Interviewer: The target is a bacterial pyridoxamine 5'-phosphate oxidase N-terminal domain-containing protein: MAETPSTQQFEFLAKPNPSVMATLRKDGTPVTVATWYLLEGDRIRFNLDASRVRLQHLKRDPRVSLTVLADGDWYSHVSIQGRVVEIADDPELEGIDKISRHYTGNPYPVRDQPRVDVWISIDKVHGWGATAK

The starting antibody Fv is: VH: DVQLQESGPSLVKPSQTLSLTCSVTGDSSTILGWSWIRKFPGNRLEYMGYVLFEGDAYYNPSLKSRISITRDTSKNQYYLDLNSVTTEDTATYYCANGNLAYWGQGTLVTVSA VL: DIVLTQSPATLSVTPGNSVSLSCRASQSVKSDLHWYQQKSHESPRLLIKAASERLSGIPSRFSGSGSGTDFTLSINSVETEDFGMYFCQQTYELPPTFGGGTKLEIK

Backbone model:
Amino acid sequence: MAETPSTQQFEFLAKPNPSVMATLRKDGTPVTVATWYLLEGDRIRFNLDASRVRLQHLKRDPRVSLTVLADGDWYSHVSIQGRVVEIADDPELEGIDKISRHYTGNPYPVRDQPRVDVWISIDKVHGWGATAK
Amino acid sequence: DVQLQESGPSLVKPSQTLSLTCSVTGDSSTILGWSWIRKFPGNRLEYMGYVLFEGDAYYNPSLKSRISITRDTSKNQYYLDLNSVTTEDTATYYCANGNLAYWGQGTLVTVSA
Amino acid sequence: DIVLTQSPATLSVTPGNSVSLSCRASQSVKSDLHWYQQKSHESPRLLIKAASERLSGIPSRFSGSGSGTDFTLSINSVETEDFGMYFCQQTYELPPTFGGGTKLEIK
Repeated sequence: MAETPSTQQFEFLAKPNPSVMATLRKDGTPVTVATWYLLEGDRIRFNLDASRVRLQHLKRDPRVSLTVLADGDWYSHVSIQGRVVEIADDPELEGIDKISRHYTGNPYPVRDQPRVDVWISIDKVHGWGATAK
Repeated sequence: DVQLQESGPSLVKPSQTLSLTCSVTGDSSTILGWSWIRKFPGNRLEYMGYVLFEGDAYYNPSLKSRISITRDTSKNQYYLDLNSVTTEDTATYYCANGNLAYWGQGTLVTVSA
Repeated sequence: DIVLTQSPATLSVTPGNSVSLSCRASQSVKSDLHWYQQKSHESPRLLIKAASERLSGIPSRFSGSGSGTDFTLSINSVETEDFGMYFCQQTYELPPTFGGGTKLEIK
């Protein structure tokens, strides 16, 4: 069951803010990692090195939690609960390059590692501070 | 805001290594990449390369065998080394953040015998 | 490498008039095209990112348009502080490349 973020929540998510992604191991243990993300319509896109254990977590258990924090403002953040809705190879590095340009202004520098795109739904949204509504 | 300042020699002899430092101050927590750009006489700009916070770097293929870009995150400093310089490397050198929104003032480096 | 061709090389204008600067790419760069201003003895300053996104603090008289291979920077009612060099840059493909620049000068 998807929730629609408010206008303020969409605007916050559209910025290249720092984020922490949580995934689940086989035994249900949560694991967190700082990562880049990209808001695409009403979905969130991630891009992973194909060799990361986190990718296996996502293939097994599609549940994802993401917290996005405002840079320099601890009290403005958005938390998302979502589920993996698509996983696709990124052989031309188009996905990682799009995310990299969003954060750094440039395509991704490492060109010789296989990468995978992952999209999640936005199922529940909670904001704090400026994004509370 | 972020402030960048280049430092290093203004004159380097041919065949030597040009070494420059970019010192970064201010709130840089959202800036994950750092670039070196040079401007030749005649207003031609060349993107030399960049390094991400975690250390991954890209180098322009025209410079790949000669260039190294590194960082010391504890000092908030980023370094350019360009080996085996010739007079063709005379230029104003800039450091900048990844999306080039913040630039240093630039430092002119002349390569001359 | 993607070549960016800027025209005209020099543009003379009387303050108060409007101008358009052209940047043409040798292949599509979609919207990954950016515009910079550089005045004498200053560092480049980013004006427009992603073809049309004006940065905070940039006067509204500056605007960018285009996609693919043809891009335009427009300056409505040029002010004396606007004279200098203007460069376009693409970040669609490595290496990132710059255009040769357009000099905007007083007529």

How does it sit?

Designer: VL meets the target's helical residues, with salt bridges from VL Lys30 to Glu94 and VL Asp32 to Arg101. VH Tyr47, Tyr50 and Tyr58 line the target loop from Asn106 to Pro109, while VH CDR1 reaches target Asp71. Numbering runs sequentially along each chain, and residues without VH or VL are the target's. These structures and outcomes are all computed, with no binder made or measured.

Interviewer: What about VH Leu32 to Pro with VL Leu94 to Lys?

Designer: The VH leucine rests against Trp36 and Tyr103, the VL leucine against Pro107 and Arg111. The variant is expected to reduce affinity, and no reliable pose emerges. Proline may distort its loop, or lysine may repel Arg111.

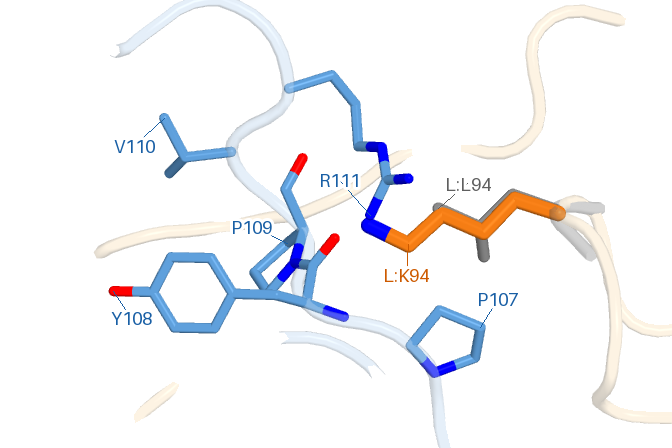
VL Leu94 to Lys on the earlier pose, with the old side chain gray, the new orange, and target Pro107 through Arg111 blue. In every panel, a dashed line is a polar contact in that particular model; the text goes by what most predictions agree on, which may be fewer bonds.

Interviewer: And VH Gly33 to Ala, VL Tyr92 to Glu and VL Glu93 to Asp?

Designer: The glycine has no stable contact, the tyrosine's backbone hydrogen-bonds to Arg101, and VL Glu93 grazes Pro107. The modelled interaction gets stronger, making this the best design so far. VH Ala33 meets Thr104, and VL Glu92 adds a salt bridge to Arg101; either could help. VL Asp93 has no lasting partner.

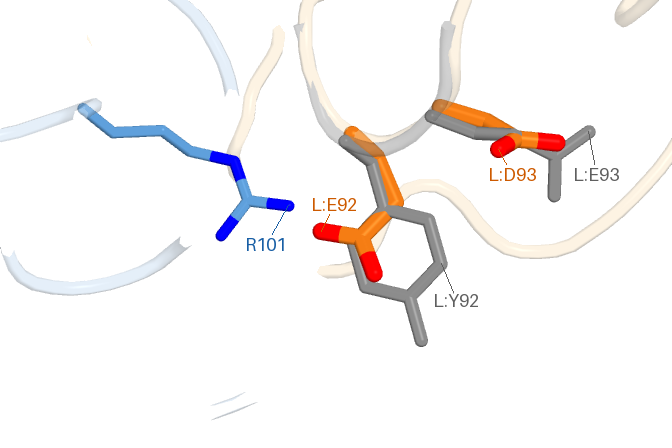
VL Tyr92 to Glu and VL Glu93 to Asp beside target Arg101.

Interviewer: What of VH Tyr58 to Ile, VH Gly98 to Pro and VL Thr91 to Ser?

Designer: The tyrosine lies against Pro109, while the glycine and threonine backbones bond to Asn106 and Arg101, respectively. This is predicted to diminish binding sharply, leaving no dependable pose. Proline, rigid and lacking an amide hydrogen, may disrupt VH CDR3.

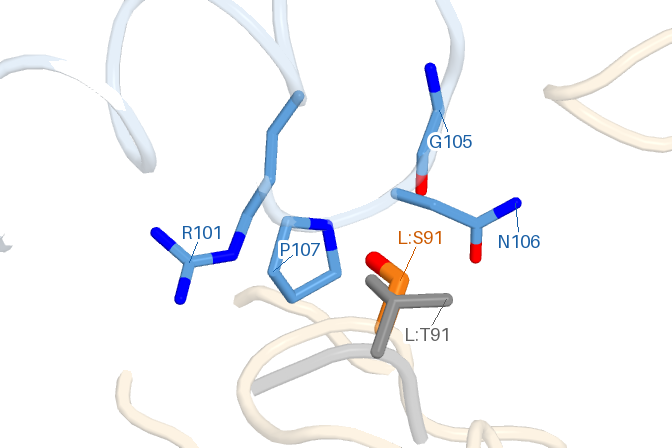
VL Thr91 to Ser on the earlier pose, near target Arg101 and Asn106.

Interviewer: How about VH Leu32 to Lys and VL Leu94 to Trp?

Designer: These again replace the leucines facing Trp36 and Tyr103, and Pro107 and Arg111. The pair is expected to enhance affinity and is kept. VH Lys32 touches Pro16 and forms a salt bridge with Asp71, while VL Trp94 covers Asn106, Pro107 and Pro109. The pose shifts: VL Asp93 pairs with Arg111, and VH Tyr50 gains Thr104 but loses its bond to Pro107. Charge pairing and the broad ring probably outweigh the losses.

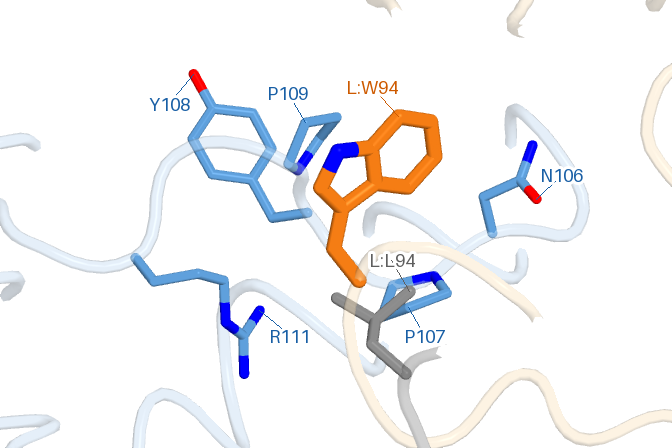
VL Leu94 to Trp beside target Asn106, Pro107 and Pro109.

Interviewer: And VH Asn99 to Lys with VL Thr91 to Val?

Designer: The asparagine now only skims Thr104 and Gly105; the threonine's backbone bonds to Arg101. The edits are predicted to boost binding and carry forward. Valine keeps that bond, VH Lys99 hydrogen-bonds to the His102 backbone, and VH Lys32 gains Tyr103. Lysine may suit the carbonyls exposed at the helix end.

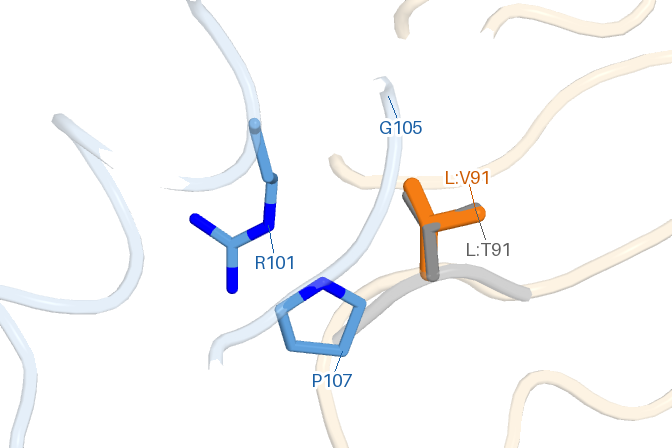
VL Thr91 to Val near target Arg101, Gly105 and Pro107.

Interviewer: What happens with VH Ala33 to Lys and VH Lys99 to Gln?

Designer: The alanine touches Thr104, and the lysine holds the His102 backbone. The modelled interaction gets much weaker, with no trustworthy pose. A long side chain may not fit against Thr104, and glutamine may miss His102.

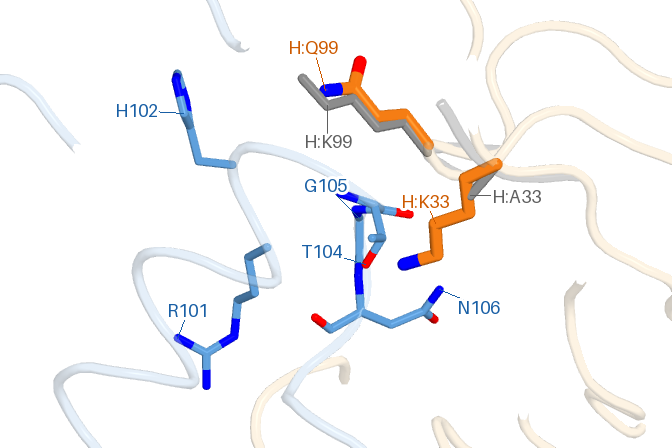
VH Ala33 to Lys and VH Lys99 to Gln on the earlier pose, near target His102 and Thr104.

Interviewer: And VH Lys32 to Tyr, VL Glu92 to Tyr and VL Trp94 to Asp?

Designer: The lysine pairs with Asp71, the glutamate with Arg101, and the tryptophan covers Asn106 and Pro109. This is expected to reduce affinity greatly. The pose is uncertain, but removing two charge partners and the large ring together may cost too much.

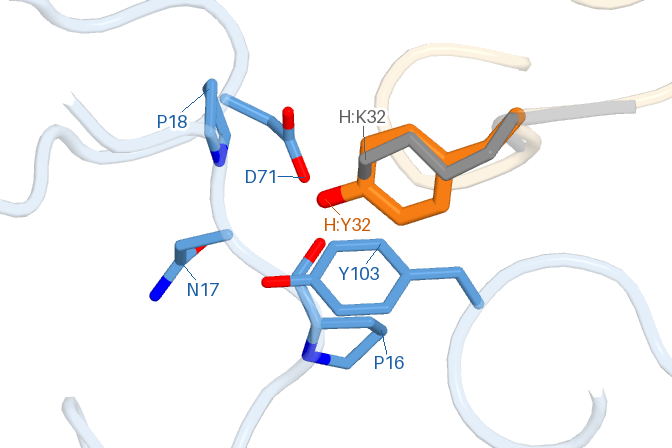
VH Lys32 to Tyr on the earlier pose, near target Pro16, Asp71 and Tyr103.

Interviewer: What about VH Ser29 to Arg and VH Leu52 to Ala?

Designer: The serine now brushes Asp71, and the leucine leans on Trp36. Predicted binding is essentially unchanged, so neither edit stays. Arginine rests against Asp71 without a salt bridge, while alanine loses contact. The effects may cancel, or both may be small.

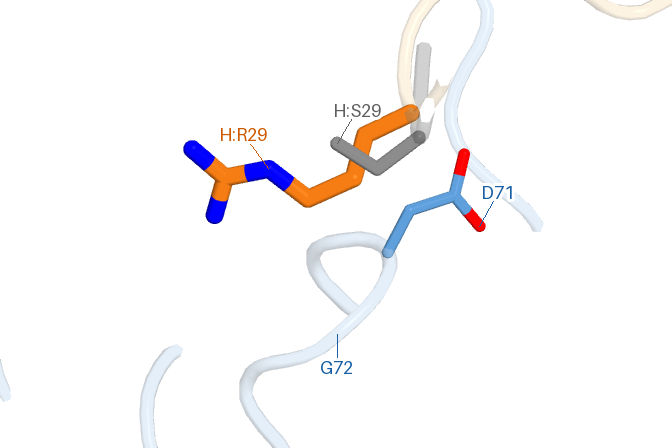
VH Ser29 to Arg beside target Asp71 and Gly72.

Interviewer: And VH Leu52 to Asn with VH Gly98 to Leu?

Designer: The leucine meets Trp36, and the glycine lightly touches Thr104 through Asn106. The variant is predicted to diminish binding severely and has no convincing pose. Crowding at VH position 98 is a plausible cause.

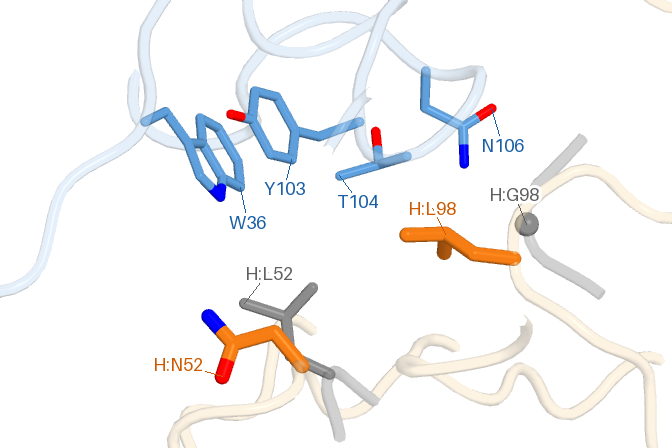
VH Leu52 to Asn and VH Gly98 to Leu near target Trp36, Thr104 and Asn106.

Interviewer: What of VH Tyr50 to Phe and VL Trp94 to Arg?

Designer: Both original rings contact Asn106 and Pro109, and the tyrosine also meets Thr104. The modelled interaction gets far weaker, without a reliable pose. The missing hydroxyl could matter, as could placing a positive charge near Arg111.

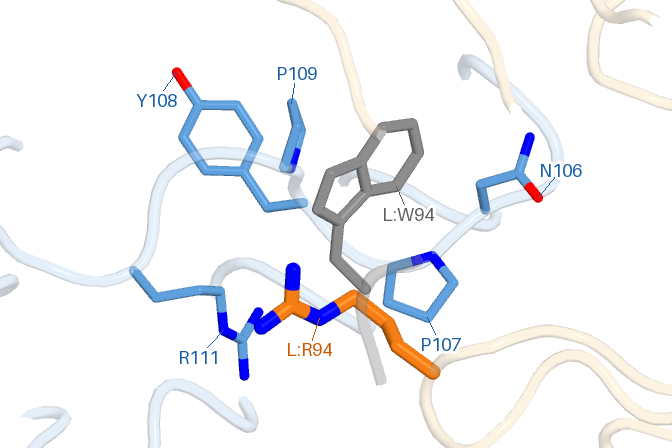
VL Trp94 to Arg on the earlier pose, near target Asn106, Pro109 and Arg111.

Interviewer: How about VL Val91 to Thr, VL Glu92 to Tyr and VL Trp94 to Leu?

Designer: The first two hold Arg101, and the tryptophan covers Asn106 and Pro109. Restoring these starting residues is expected to reduce affinity. The backbone bonds survive, but the salt bridges from VL positions 92 and 93 disappear, and leucine returns to Pro107 and Arg111. The tryptophan may have been supporting the shifted pose.

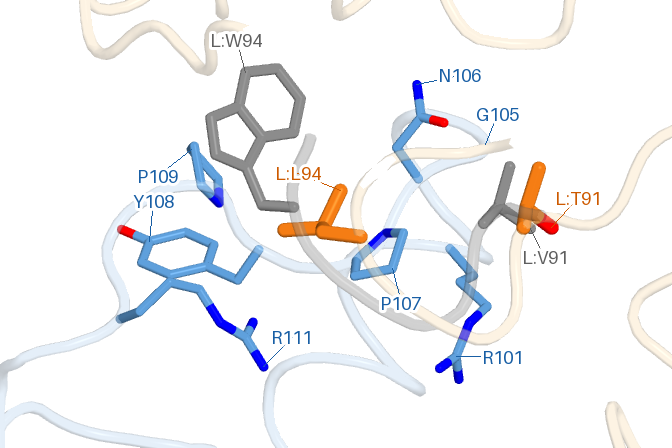
VL Trp94 to Leu and VL Val91 to Thr near target Arg101, Pro107 and Arg111.

Interviewer: And VH Thr30 to Gly with VH Gly98 to Asn?

Designer: The threonine has no stable partner by now, and VH Gly98 skims Thr104 through Asn106. This is predicted to diminish binding. VH Gly30 grazes Asp71. VH Asn98 bonds to the Tyr103 backbone and meets Thr104, but VH Ala33 loses Thr104, suggesting that the added bulk displaces a useful contact.

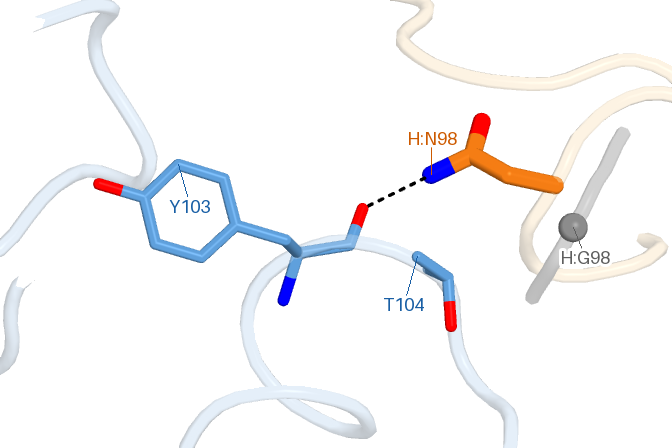
VH Gly98 to Asn beside target Tyr103 and Thr104.

Interviewer: What about VH Thr30 to Gly, VL Asp32 to Glu and VL Glu92 to Tyr?

Designer: The threonine is still unpartnered, and both original acids form salt bridges with Arg101. The modelled interaction gets stronger, giving a new best design so far. The VH Gly30 backbone bonds to Asp71, VL Glu32 maintains its bridge, and VL Tyr92 keeps only the backbone bond. Glycine's flexibility or glutamate's reach may help, and a second bridge to Arg101 appears dispensable.

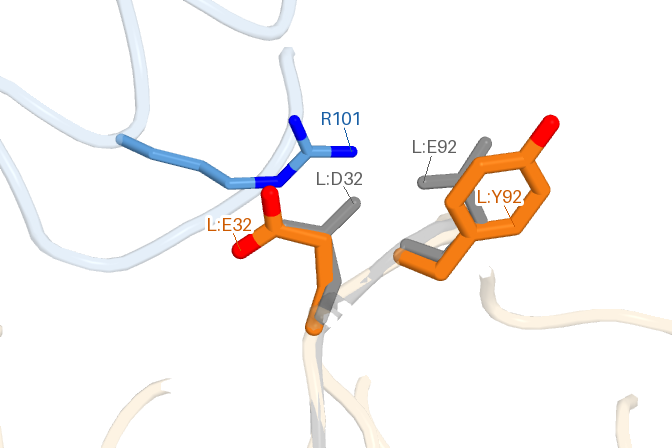
VL Glu92 to Tyr and VL Asp32 to Glu beside target Arg101.

Interviewer: And VH Lys32 to Arg, VH Tyr58 to Ile and VL Tyr92 to Arg?

Designer: The lysine engages Pro16, Asp71 and Tyr103, VH Tyr58 meets Pro109, and the VL Tyr92 backbone holds Arg101. The variant is expected to reduce affinity. VH Arg32 keeps the salt bridge but loses a hydrogen bond to the Pro16 backbone. Isoleucine still reaches Pro109, though VH Tyr50 no longer does. VL Arg92 pairs with Asp97 yet sits near Arg101 and Arg111, where repulsion may outweigh that gain.

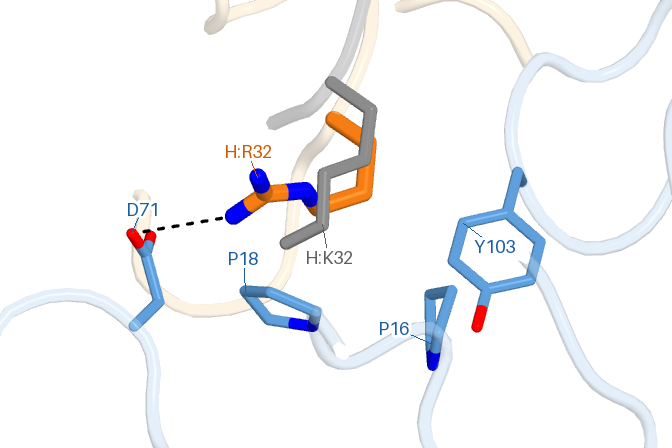
VH Lys32 to Arg among target Pro16, Pro18, Asp71 and Tyr103.

Interviewer: What of VH Tyr50 to Glu, VH Tyr58 to Gln and VL Tyr92 to Met?

Designer: VH Tyr50 spans Thr104, Asn106 and Pro109; the other two contact Pro109 and Arg101, respectively. This is predicted to diminish binding greatly. Glutamine and methionine preserve their positions' contacts, but VH Glu50 makes only a hydrogen bond to Asn106, so losing that ring is the likeliest cause.

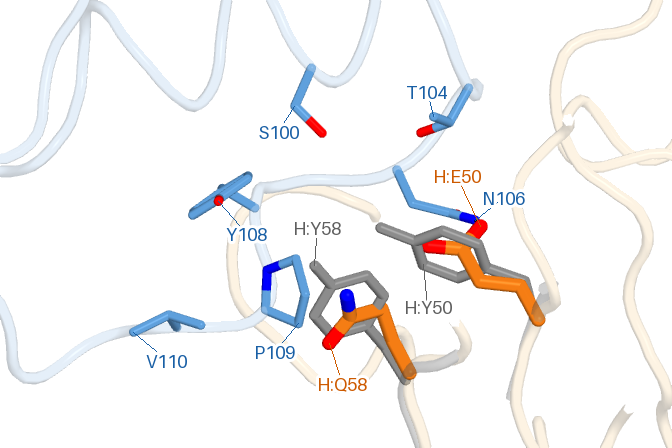
VH Tyr50 to Glu and VH Tyr58 to Gln near target Thr104, Asn106 and Pro109.

Interviewer: Which design is best overall?

Designer: The one carrying VH Gly30, Lys32, Ala33 and Lys99 with VL Glu32, Val91, Asp93 and Trp94. It is predicted to bind far more strongly than the start: VH: DVQLQESGPSLVKPSQTLSLTCSVTGDSSGIKAWSWIRKFPGNRLEYMGYVLFEGDAYYNPSLKSRISITRDTSKNQYYLDLNSVTTEDTATYYCANGKLAYWGQGTLVTVSA VL: DIVLTQSPATLSVTPGNSVSLSCRASQSVKSELHWYQQKSHESPRLLIKAASERLSGIPSRFSGSGSGTDFTLSINSVETEDFGMYFCQQVYDWPPTFGGGTKLEIK

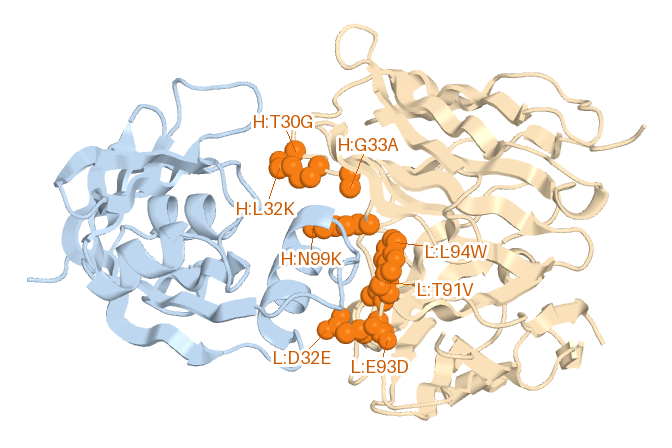
The final complex, with the target pale blue, the binder pale orange and side chains that differ from the start as orange spheres.

Interviewer: So what does this target want from a binder?

Designer: The edits came in groups, so individual roles are inferred. The predictions favor aromatic rings at VH 50 and VL 94 against the loop from Asn106 to Pro109, supported by VH Tyr47 and VH Tyr58. Around these, they favor matched charges: VH Lys32 for Asp71, VL Lys30 for Glu94, and acids at VL 32 and VL 93 for Arg101 and Arg111. VH Lys99 suits the His102 backbone, while VL 91 and VL 92 hold Arg101 through their own backbones. They also favor keeping VH 30, 33 and 98 small, and avoiding proline at VH 32 or 98, positive charge at VL 92 or 94, and loss of the central rings.